The target is a co-chaperone DjlA N-terminal domain-containing protein.

Target sequence: MFERLFPRRKPDPKPLPQPTPQLALGALLVRVALADRTYRAAEVGQIDRILAQTFGLKPIEAAKLRATCEALERHAPGTPEFAQILREEVPYEDRKALGDAMWSVALADGARDDDEEIQLLAIETALGLSDADMTAAREKALNAL

Starting antibody Fv, numbered sequentially along each chain: VH: QVQLQQSGAELVKPGASVKLSCKASGYTFTSYPMYWVKQRPGQGLEWIGEINPSSGSTNFNEKFKSKATLTVDKSSSTAYMQLSSLTSEDSAVYYCTREASFDYWGQGTLVTVSA VL: DIQMTQSPASLSVSVGETVTITCRASENIHKYLAWYQQKQGKSPQLLVYATAFLFDGVPSRFSGSGSGTQYSLKINSLQSEDFGSYYCQHSYGGTITFGGGTKLEIK

Computed backbone of the complex, before any changes:
Amino acid sequence: MFERLFPRRKPDPKPLPQPTPQLALGALLVRVALADRTYRAAEVGQIDRILAQTFGLKPIEAAKLRATCEALERHAPGTPEFAQILREEVPYEDRKALGDAMWSVALADGARDDDEEIQLLAIETALGLSDADMTAAREKALNAL
Amino acid sequence: QVQLQQSGAELVKPGASVKLSCKASGYTFTSYPMYWVKQRPGQGLEWIGEINPSSGSTNFNEKFKSKATLTVDKSSSTAYMQLSSLTSEDSAVYYCTREASFDYWGQGTLVTVSA
Amino acid sequence: DIQMTQSPASLSVSVGETVTITCRASENIHKYLAWYQQKQGKSPQLLVYATAFLFDGVPSRFSGSGSGTQYSLKINSLQSEDFGSYYCQHSYGGTITFGGGTKLEIK
Repeated sequence: MFERLFPRRKPDPKPLPQPTPQLALGALLVRVALADRTYRAAEVGQIDRILAQTFGLKPIEAAKLRATCEALERHAPGTPEFAQILREEVPYEDRKALGDAMWSVALADGARDDDEEIQLLAIETALGLSDADMTAAREKALNAL
Repeated sequence: QVQLQQSGAELVKPGASVKLSCKASGYTFTSYPMYWVKQRPGQGLEWIGEINPSSGSTNFNEKFKSKATLTVDKSSSTAYMQLSSLTSEDSAVYYCTREASFDYWGQGTLVTVSA
Repeated sequence: DIQMTQSPASLSVSVGETVTITCRASENIHKYLAWYQQKQGKSPQLLVYATAFLFDGVPSRFSGSGSGTQYSLKINSLQSEDFGSYYCQHSYGGTITFGGGTKLEIK
């Protein structure tokens, strides 16, 4: 999957193709985890579990996918394109589940971080989630602490 | 390309009900929540409620919970808002708008409640 | 319900000036705040969401900030197309409340 987005036939000035929904999800999970400038083992583990469960991947396949997503987010940090891809290509109920997943990453170490919360609010808004569903996702994650 | 087309102006008497429509086109109707907003002439904005067109689930401003009923018709990609027991305070322009970002708005429907 | 108090109610300024509009929430809204512009006879348009994130296509002369109960929208180097009404809006707790609005008139 990811090889279609990164290995180009030659170095050239042409725009990179848009990432797949799988890469966009993984990149957003990484963005949430990096929001406070610290990338913790609990968050890495949670990202890998979400990717493995969502895409039916073995643990090593999930870790490779996450590494690709880390490179993608590093290349285009803060880009709105990842959320736009998911909003356009993923059904609403699946985007709602992604919102829940992003909260589980943000709270993987049990700490609530203001920087992660505002970043997550921005991402969920860009995903086109309703205010009711964004609130429910936040409350669900906080209650699971 | 995305368009929210609202029904035409309404002139109604106190105590009556009115049903406003918002027909969506240019996107997958069930993939985006729909919101309703009230604006009295020359005044600010009030959120009425939201509806998830896929599930039919609603969330309301408490002020409007007994006033407004939100429904959708998936087959026609149309959202509806019924306002009941109208009073002069219900005279306003009513907007439908898409997503929590409110990225696309209908043109508004003027409701005038007059004896 | 969380109340939003917006100030000033109106403002008359010249092109090129810098404008700040403020909103106060009656309780902590945890940065769940957006700003909208409404030109006369038109629907509102999103400017800023999540306190500080510019919506796609919004000029960089707009910026938002704040936390807790206090939030601001700043417009640097005001342009003639910036006149109209501005509204803050919170979405904390799954409810939505708008501020009373600020009418920005260009001299």

All structures and binding effects here are computed rather than measured, and they may be mistaken.

## Candidate 1: VL 31

VL K31H, in CDR-L1, is predicted to enhance affinity. The lysine rests only against target Ile118. Histidine keeps that contact, reaches Glu117 and hydrogen-bonds to Asp114, while VL Phe53 picks up target Gln119. A ring that offers both a flat face and polar nitrogens seems to suit this partly greasy, partly acidic patch. This becomes the working design.

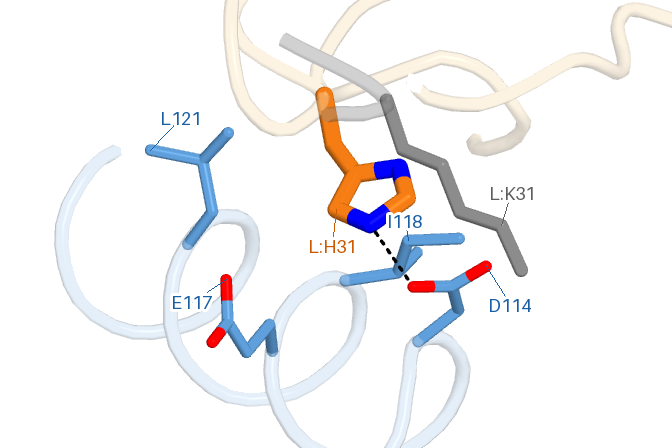
VL K31H beside target Asp114, Glu117 and Ile118, with the old side chain gray, the new one orange and target residues blue. Only one of the repeated predictions is pictured each time, with dashes for its possible hydrogen bonds; a bond that most other predictions lack is treated as absent in the text.

## Candidate 2: VH 33 and VL 52

With VH P33Y and VL A52S introduced, predicted affinity holds about steady. The tyrosine in CDR-H1 meets the same target residues as the proline, Tyr92 and Ser130, and the serine in CDR-L2 only grazes Ile118. VH Tyr35 loses its hydrogen bond to the target Asp131 backbone. Neither edit is kept.

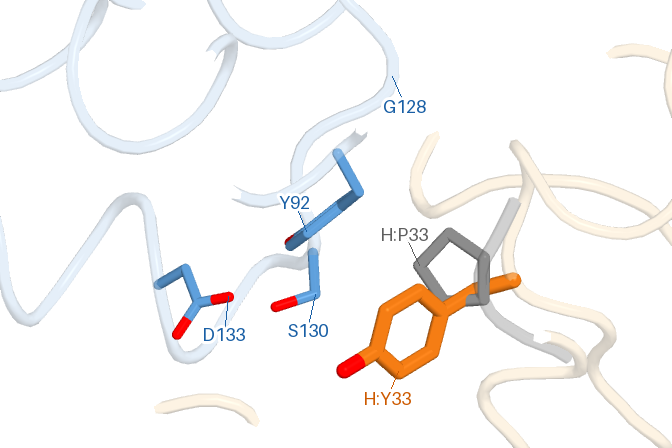
VH P33Y near target Tyr92 and Ser130.

## Candidate 3: VH 59, VL 49 and VL 91

What happens to modelled binding with VH N59I, VL Y49M and VL S91E is that it drops sharply. No reliable complex emerges, so only the old contacts can guide us. VH Asn59 skims target Ala132, VL Tyr49 covers Ala122 and Thr125, and VL Ser91 hydrogen-bonds to Asp131. A glutamate facing that aspartate could repel it, though the three edits cannot be separated. The working design stands.

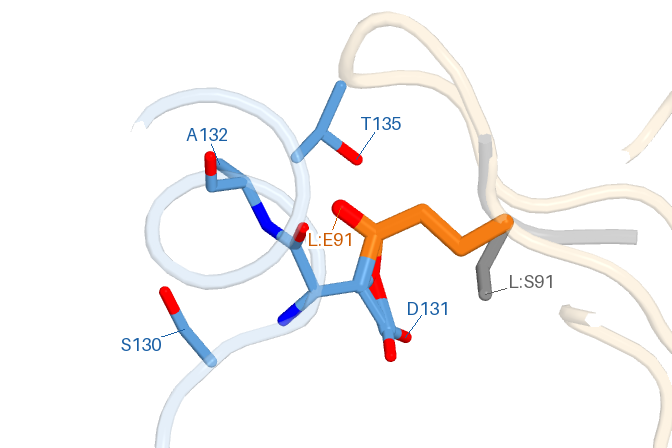
VL S91E near target Ser130, Asp131 and Thr135.

## Candidate 4: VL 31 and VL 92

When VL H31K and VL Y92K are applied, binding should weaken greatly. The pose is again too uncertain to read. The first edit undoes candidate 1. The second removes a CDR-L3 tyrosine that lies against target Thr135 and hydrogen-bonds to Arg138 and Glu139. Since the starting design accommodates VL Lys31, suspicion falls on the other lysine, which lacks the ring and may bring positive charge near Arg138. Both are dropped.

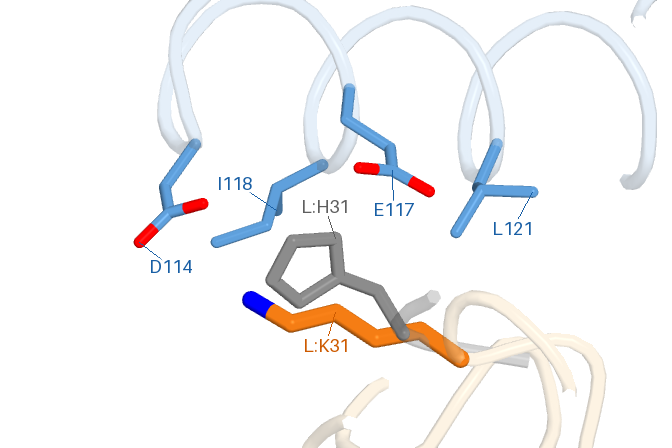
VL H31K near target Asp114, Glu117 and Ile118.

## Candidate 5: VH 99 and VL 94

The candidate carrying VH E99Y and VL G94R is predicted to lower affinity substantially. In CDR-H3, VH Glu99 forms a salt bridge with target Arg87. Tyrosine gives this up and lies along Leu129, Ser130, Asp131 and Met134, hydrogen-bonding to Asp131, while VH Ala100 loses Ser130. The bulky ring may be crowding its neighbor. VL Arg94 merely brushes target Ala132, offering little in return, and neither edit is retained.

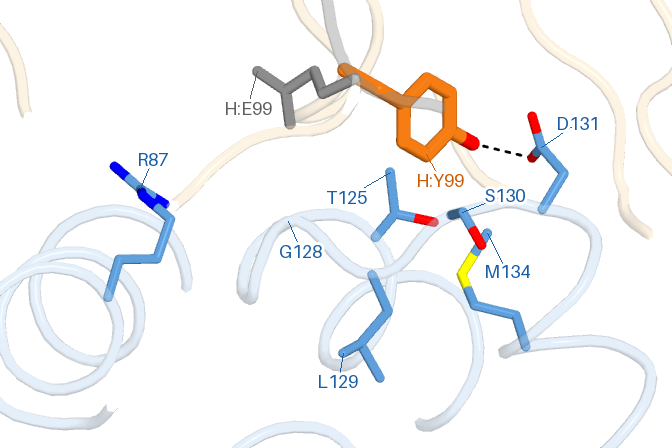
VH E99Y with target Arg87, Leu129, Ser130, Asp131 and Met134.

## Candidate 6: VH 31, VH 99 and VL 52

With VH S31R, VH E99D and VL A52S introduced, computed affinity stays roughly level. VH Ser31 in CDR-H1 bonds through its backbone to target Arg95. Arginine instead bonds to the Arg87 and Glu88 backbone, but brings its charge close to Arg95. VH Asp99 preserves the Arg87 salt bridge, and VL Ser52 hardly reaches target Ile118. Contacts with target Ser130, Asp131 and Thr135 thin out elsewhere, so gains and losses may cancel. The working design is unchanged.

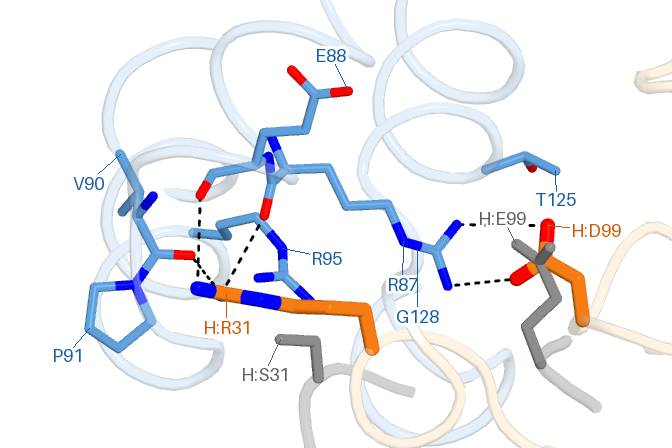
VH S31R and VH E99D near target Arg87, Glu88 and Arg95.

## Candidate 7: VL 30 and VL 31

Predicted binding goes down with VL H30I and VL H31Y. Isoleucine still touches target Arg138 but cannot make the histidine's hydrogen bond to it. Tyrosine retains Asp114 and Ile118 but lets go of Glu117. Hydrogen bonds from VH Tyr32, VH Tyr35 and VL Tyr32 also disappear, suggesting a shift in how the whole Fv sits. Both histidines stay.

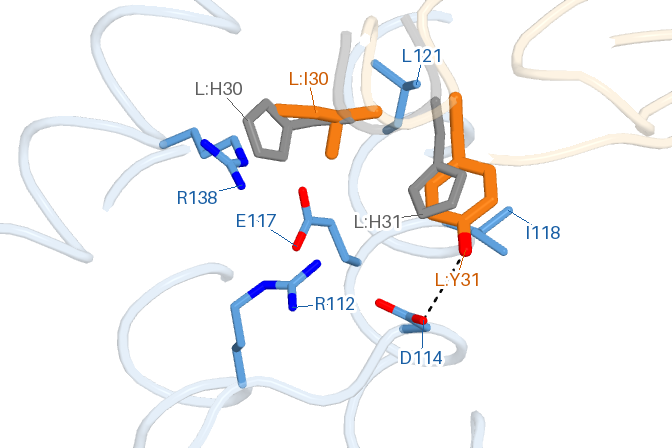
VL H30I and VL H31Y with target Asp114, Glu117, Ile118 and Arg138.

## Candidate 8: VL 32, VL 49 and VL 92

When VL Y32M, VL Y49F and VL Y92H are applied, binding is expected to weaken markedly. VL Tyr32 spans target Leu121, Met134, Thr135 and Arg138 and bonds to the Met134 backbone. Methionine reaches Asp131 but loses that bond, along with Thr135 and Arg138. VL His92 keeps target Thr135 without the tyrosine's bonds to Arg138 and Glu139. VL Phe49 preserves the old contacts with target Ala122 and Thr125, making the other two edits likelier causes. None is kept.

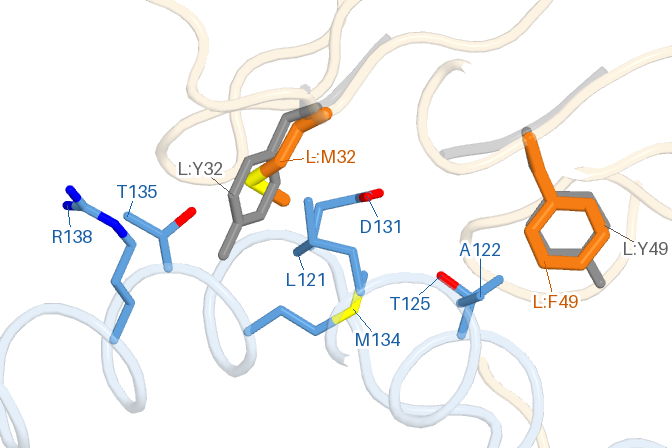
VL Y32M and VL Y49F near target Leu121, Ala122, Thr125 and Met134.

## Candidate 9: VL 93 and VL 94

The CDR-L3 pair VL G93D and VL G94R is modelled as affinity-lowering. The glycines offer a backbone bond to target Thr135 and light contact nearby. Their replacements form salt bridges, aspartate with Arg138 and arginine with Glu139. However, the aspartate also sits near Glu139, VL His30 loses target Arg138, and VL His31 loses its packing against Asp114. Exposed salt bridges may not repay these costs or the loss of glycine's backbone freedom. The glycines remain.

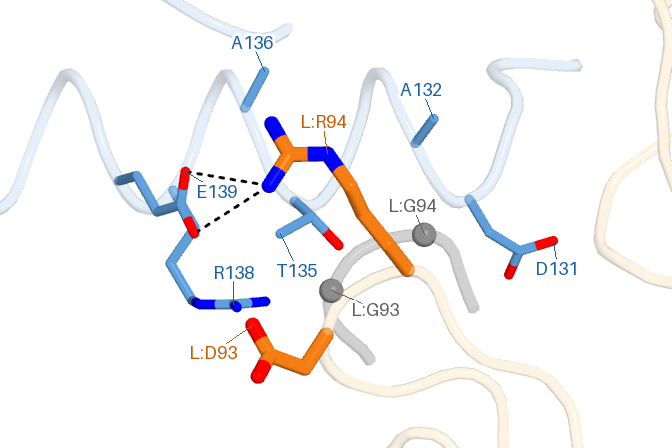
VL G93D and VL G94R near target Thr135, Arg138 and Glu139.

## Candidate 10: VH 103 and VL 91

With VH D103T and VL S91F introduced, predicted affinity rises. In CDR-L3, phenylalanine trades the serine's hydrogen bond to target Asp131 for packing against Leu121, Asp131 and Met134, plausibly filling a hydrophobic hollow. VH Asp103 only skirts target Arg87, and threonine makes no lasting contact. VH Tyr32 and VH Glu99 settle against target Gly128, although the Arg87 salt bridge is lost. Both edits enter the working design.

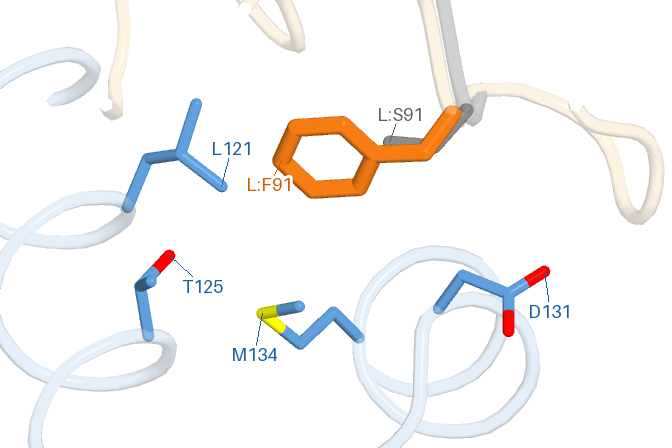
VL S91F with target Leu121, Asp131 and Met134.

## Candidate 11: VH 31 and VH 35

With VH S31R and VH Y35E, modelled binding goes down steeply. The arginine keeps the backbone bond to target Arg95 and adds Glu88, Glu89 and Val90. VH Tyr35, however, hydrogen-bonds to both the side chain and backbone of target Asp131, whereas glutamate scarcely reaches Ser130. Replacing that donor with an acid is the likelier cause, since VH Arg31 is tolerated in candidate 6. New hydrogen bonds elsewhere do not compensate, and both edits are set aside.

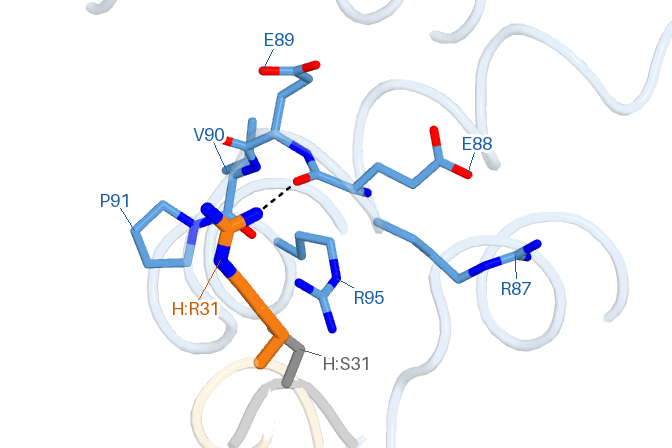
VH S31R near target Glu88, Glu89, Val90 and Arg95.

## Candidate 12: VH 31, VH 33 and VH 101

When VH S31R, VH P33Y and VH S101A are applied, binding should strengthen. Arginine retains the backbone bond to target Arg95, lies against Glu88 and Glu89, and bonds to the Glu88 backbone, a sensible fit for an acidic patch. Tyrosine adds target Tyr92 to the proline's Ser130 contact. Alanine, like the serine before it, only brushes Thr125. The salt bridge from VH Glu99 to target Arg87 also returns. No single edit can claim the gain, and all three join the working design.

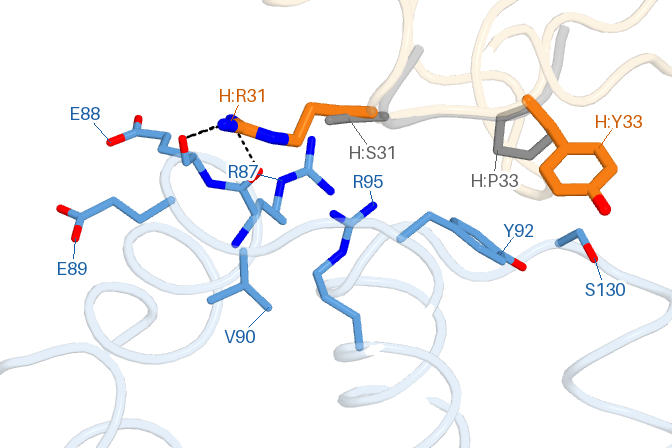
VH S31R and VH P33Y with target Glu88, Glu89, Tyr92, Arg95 and Ser130.

## Candidate 13: VH 99, VL 53 and VL 91

The combination of VH E99D, VL F53Y and VL F91S is predicted to reduce affinity. Aspartate loses the salt bridge to target Arg87. Serine regains its bond to Asp131 but gives up Leu121 and Met134, and VH Tyr35 stops bonding to target Asp131. VL Tyr53 keeps target Ile118 and Ala122 and adds Gln119, so it looks the least disruptive. The working design stays as it is.

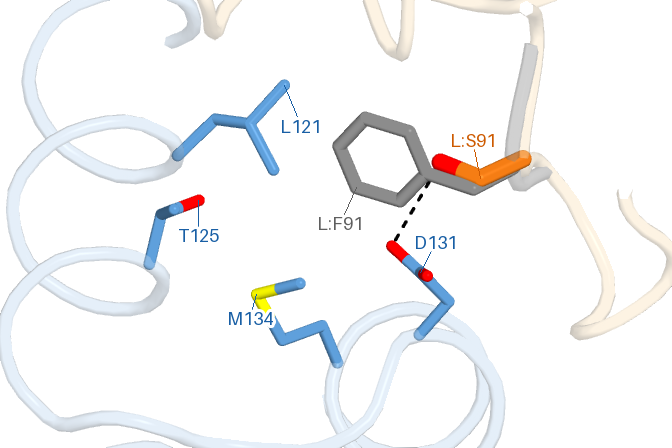
VL F91S near target Leu121, Asp131 and Met134.

## Candidate 14: VH 99

With VH E99D introduced alone, computed affinity falls. Glutamate bridges to target Arg87 and rests on Gly128, while aspartate, one methylene shorter, misses Arg87 and only grazes Gly128. Aspartate does make the bridge in candidate 6, so its reach probably depends on the surrounding residues. Glutamate is retained.

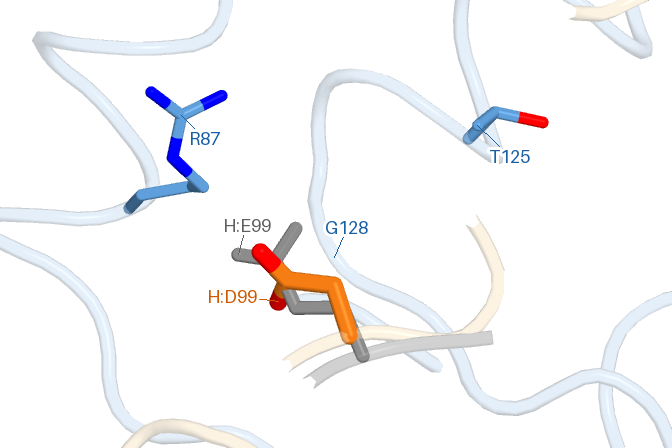
VH E99D near target Arg87 and Gly128.

## Candidate 15: VL 91

What happens to predicted binding with VL F91S alone is that it declines. The restored hydrogen bond to target Asp131 comes at the price of packing against Leu121 and Met134, and VH Tyr35 again loses its bonds to target Asp131. This isolates the phenylalanine's value and suggests it contributes to the gain in candidate 10. It stays in place.

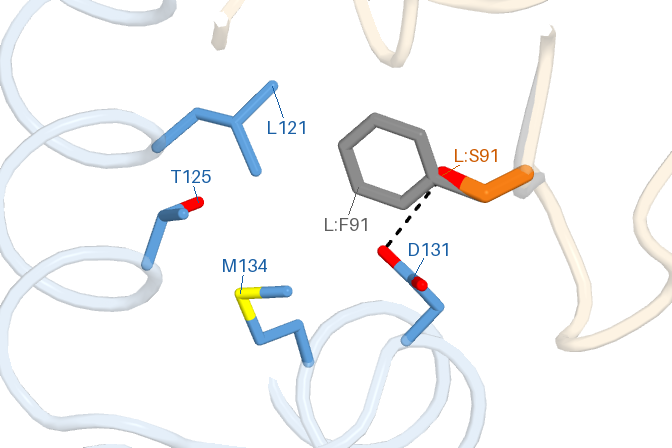
VL F91S beside target Leu121, Asp131 and Met134.

## Candidate 16: VH 100

When VH A100T is applied, binding is expected to weaken. This CDR-H3 alanine nestles against target Ser130 and Asp131. Threonine loses Ser130 but gains Met134 and hydrogen bonds to the Leu129 and Asp131 backbone. The contacts alone do not explain the decline, though a branched side chain may fit awkwardly here. The edit is dropped.

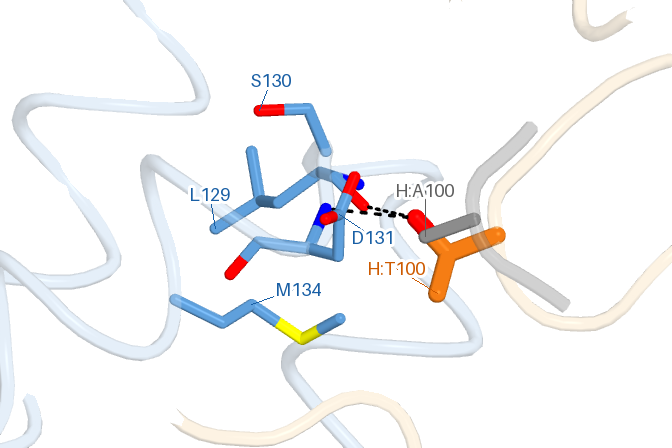
VH A100T with target Leu129, Ser130, Asp131 and Met134.

## The resulting design

Candidate 12 is the best overall, with a confidently modelled interface and far better predicted binding than the start. It carries VH S31R, P33Y, S101A and D103T, together with VL K31H and S91F.

Final sequence: VH: QVQLQQSGAELVKPGASVKLSCKASGYTFTRYYMYWVKQRPGQGLEWIGEINPSSGSTNFNEKFKSKATLTVDKSSSTAYMQLSSLTSEDSAVYYCTREAAFTYWGQGTLVTVSA VL: DIQMTQSPASLSVSVGETVTITCRASENIHHYLAWYQQKQGKSPQLLVYATAFLFDGVPSRFSGSGSGTQYSLKINSLQSEDFGSYYCQHFYGGTITFGGGTKLEIK

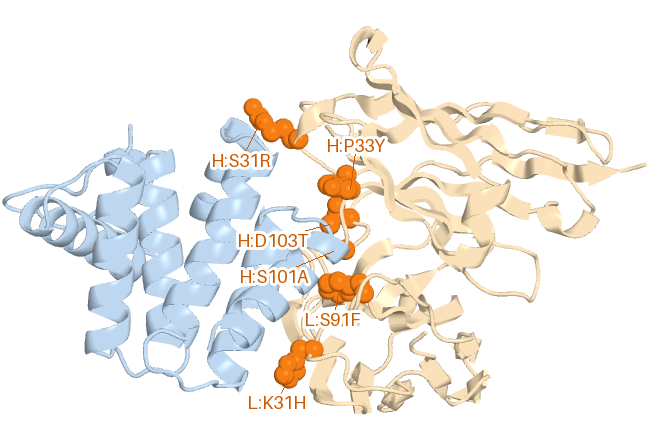
The final complex, with the target pale blue, the binder pale orange and the side chains that differ from the start as orange spheres.

## What the predictions favor

At the center, the predictions favor phenylalanine at VL 91 against target Leu121 and Met134, a tyrosine donor at VH 35 for target Asp131, and a small alanine at VH 100. Around them, they favor histidine at VL 31 by target Asp114 and Ile118, and glutamate at VH 99, long enough to reach target Arg87. The histidine, phenylalanine, alanine and glutamate each have single-edit support.

Evidence from grouped edits is weaker. It favors keeping VL His30, VL Tyr32 and VL Tyr92, polar rings that hydrogen-bond along the target helix from Met134 to Glu139. Arginine at VH 31 and tyrosine at VH 33 suit target Glu88, Glu89 and Tyr92, but bring a predicted gain only together and alongside VH S101A.

The predictions disfavor new acids facing target Asp131, although the existing VH Glu50 is tolerated there. They also disfavor extra bulk at VH 99 or VH 100 and charges in place of the glycines at VL 93 and VL 94. A new hydrogen bond or salt bridge is not enough by itself, especially when it costs close packing or a neighbor's contacts.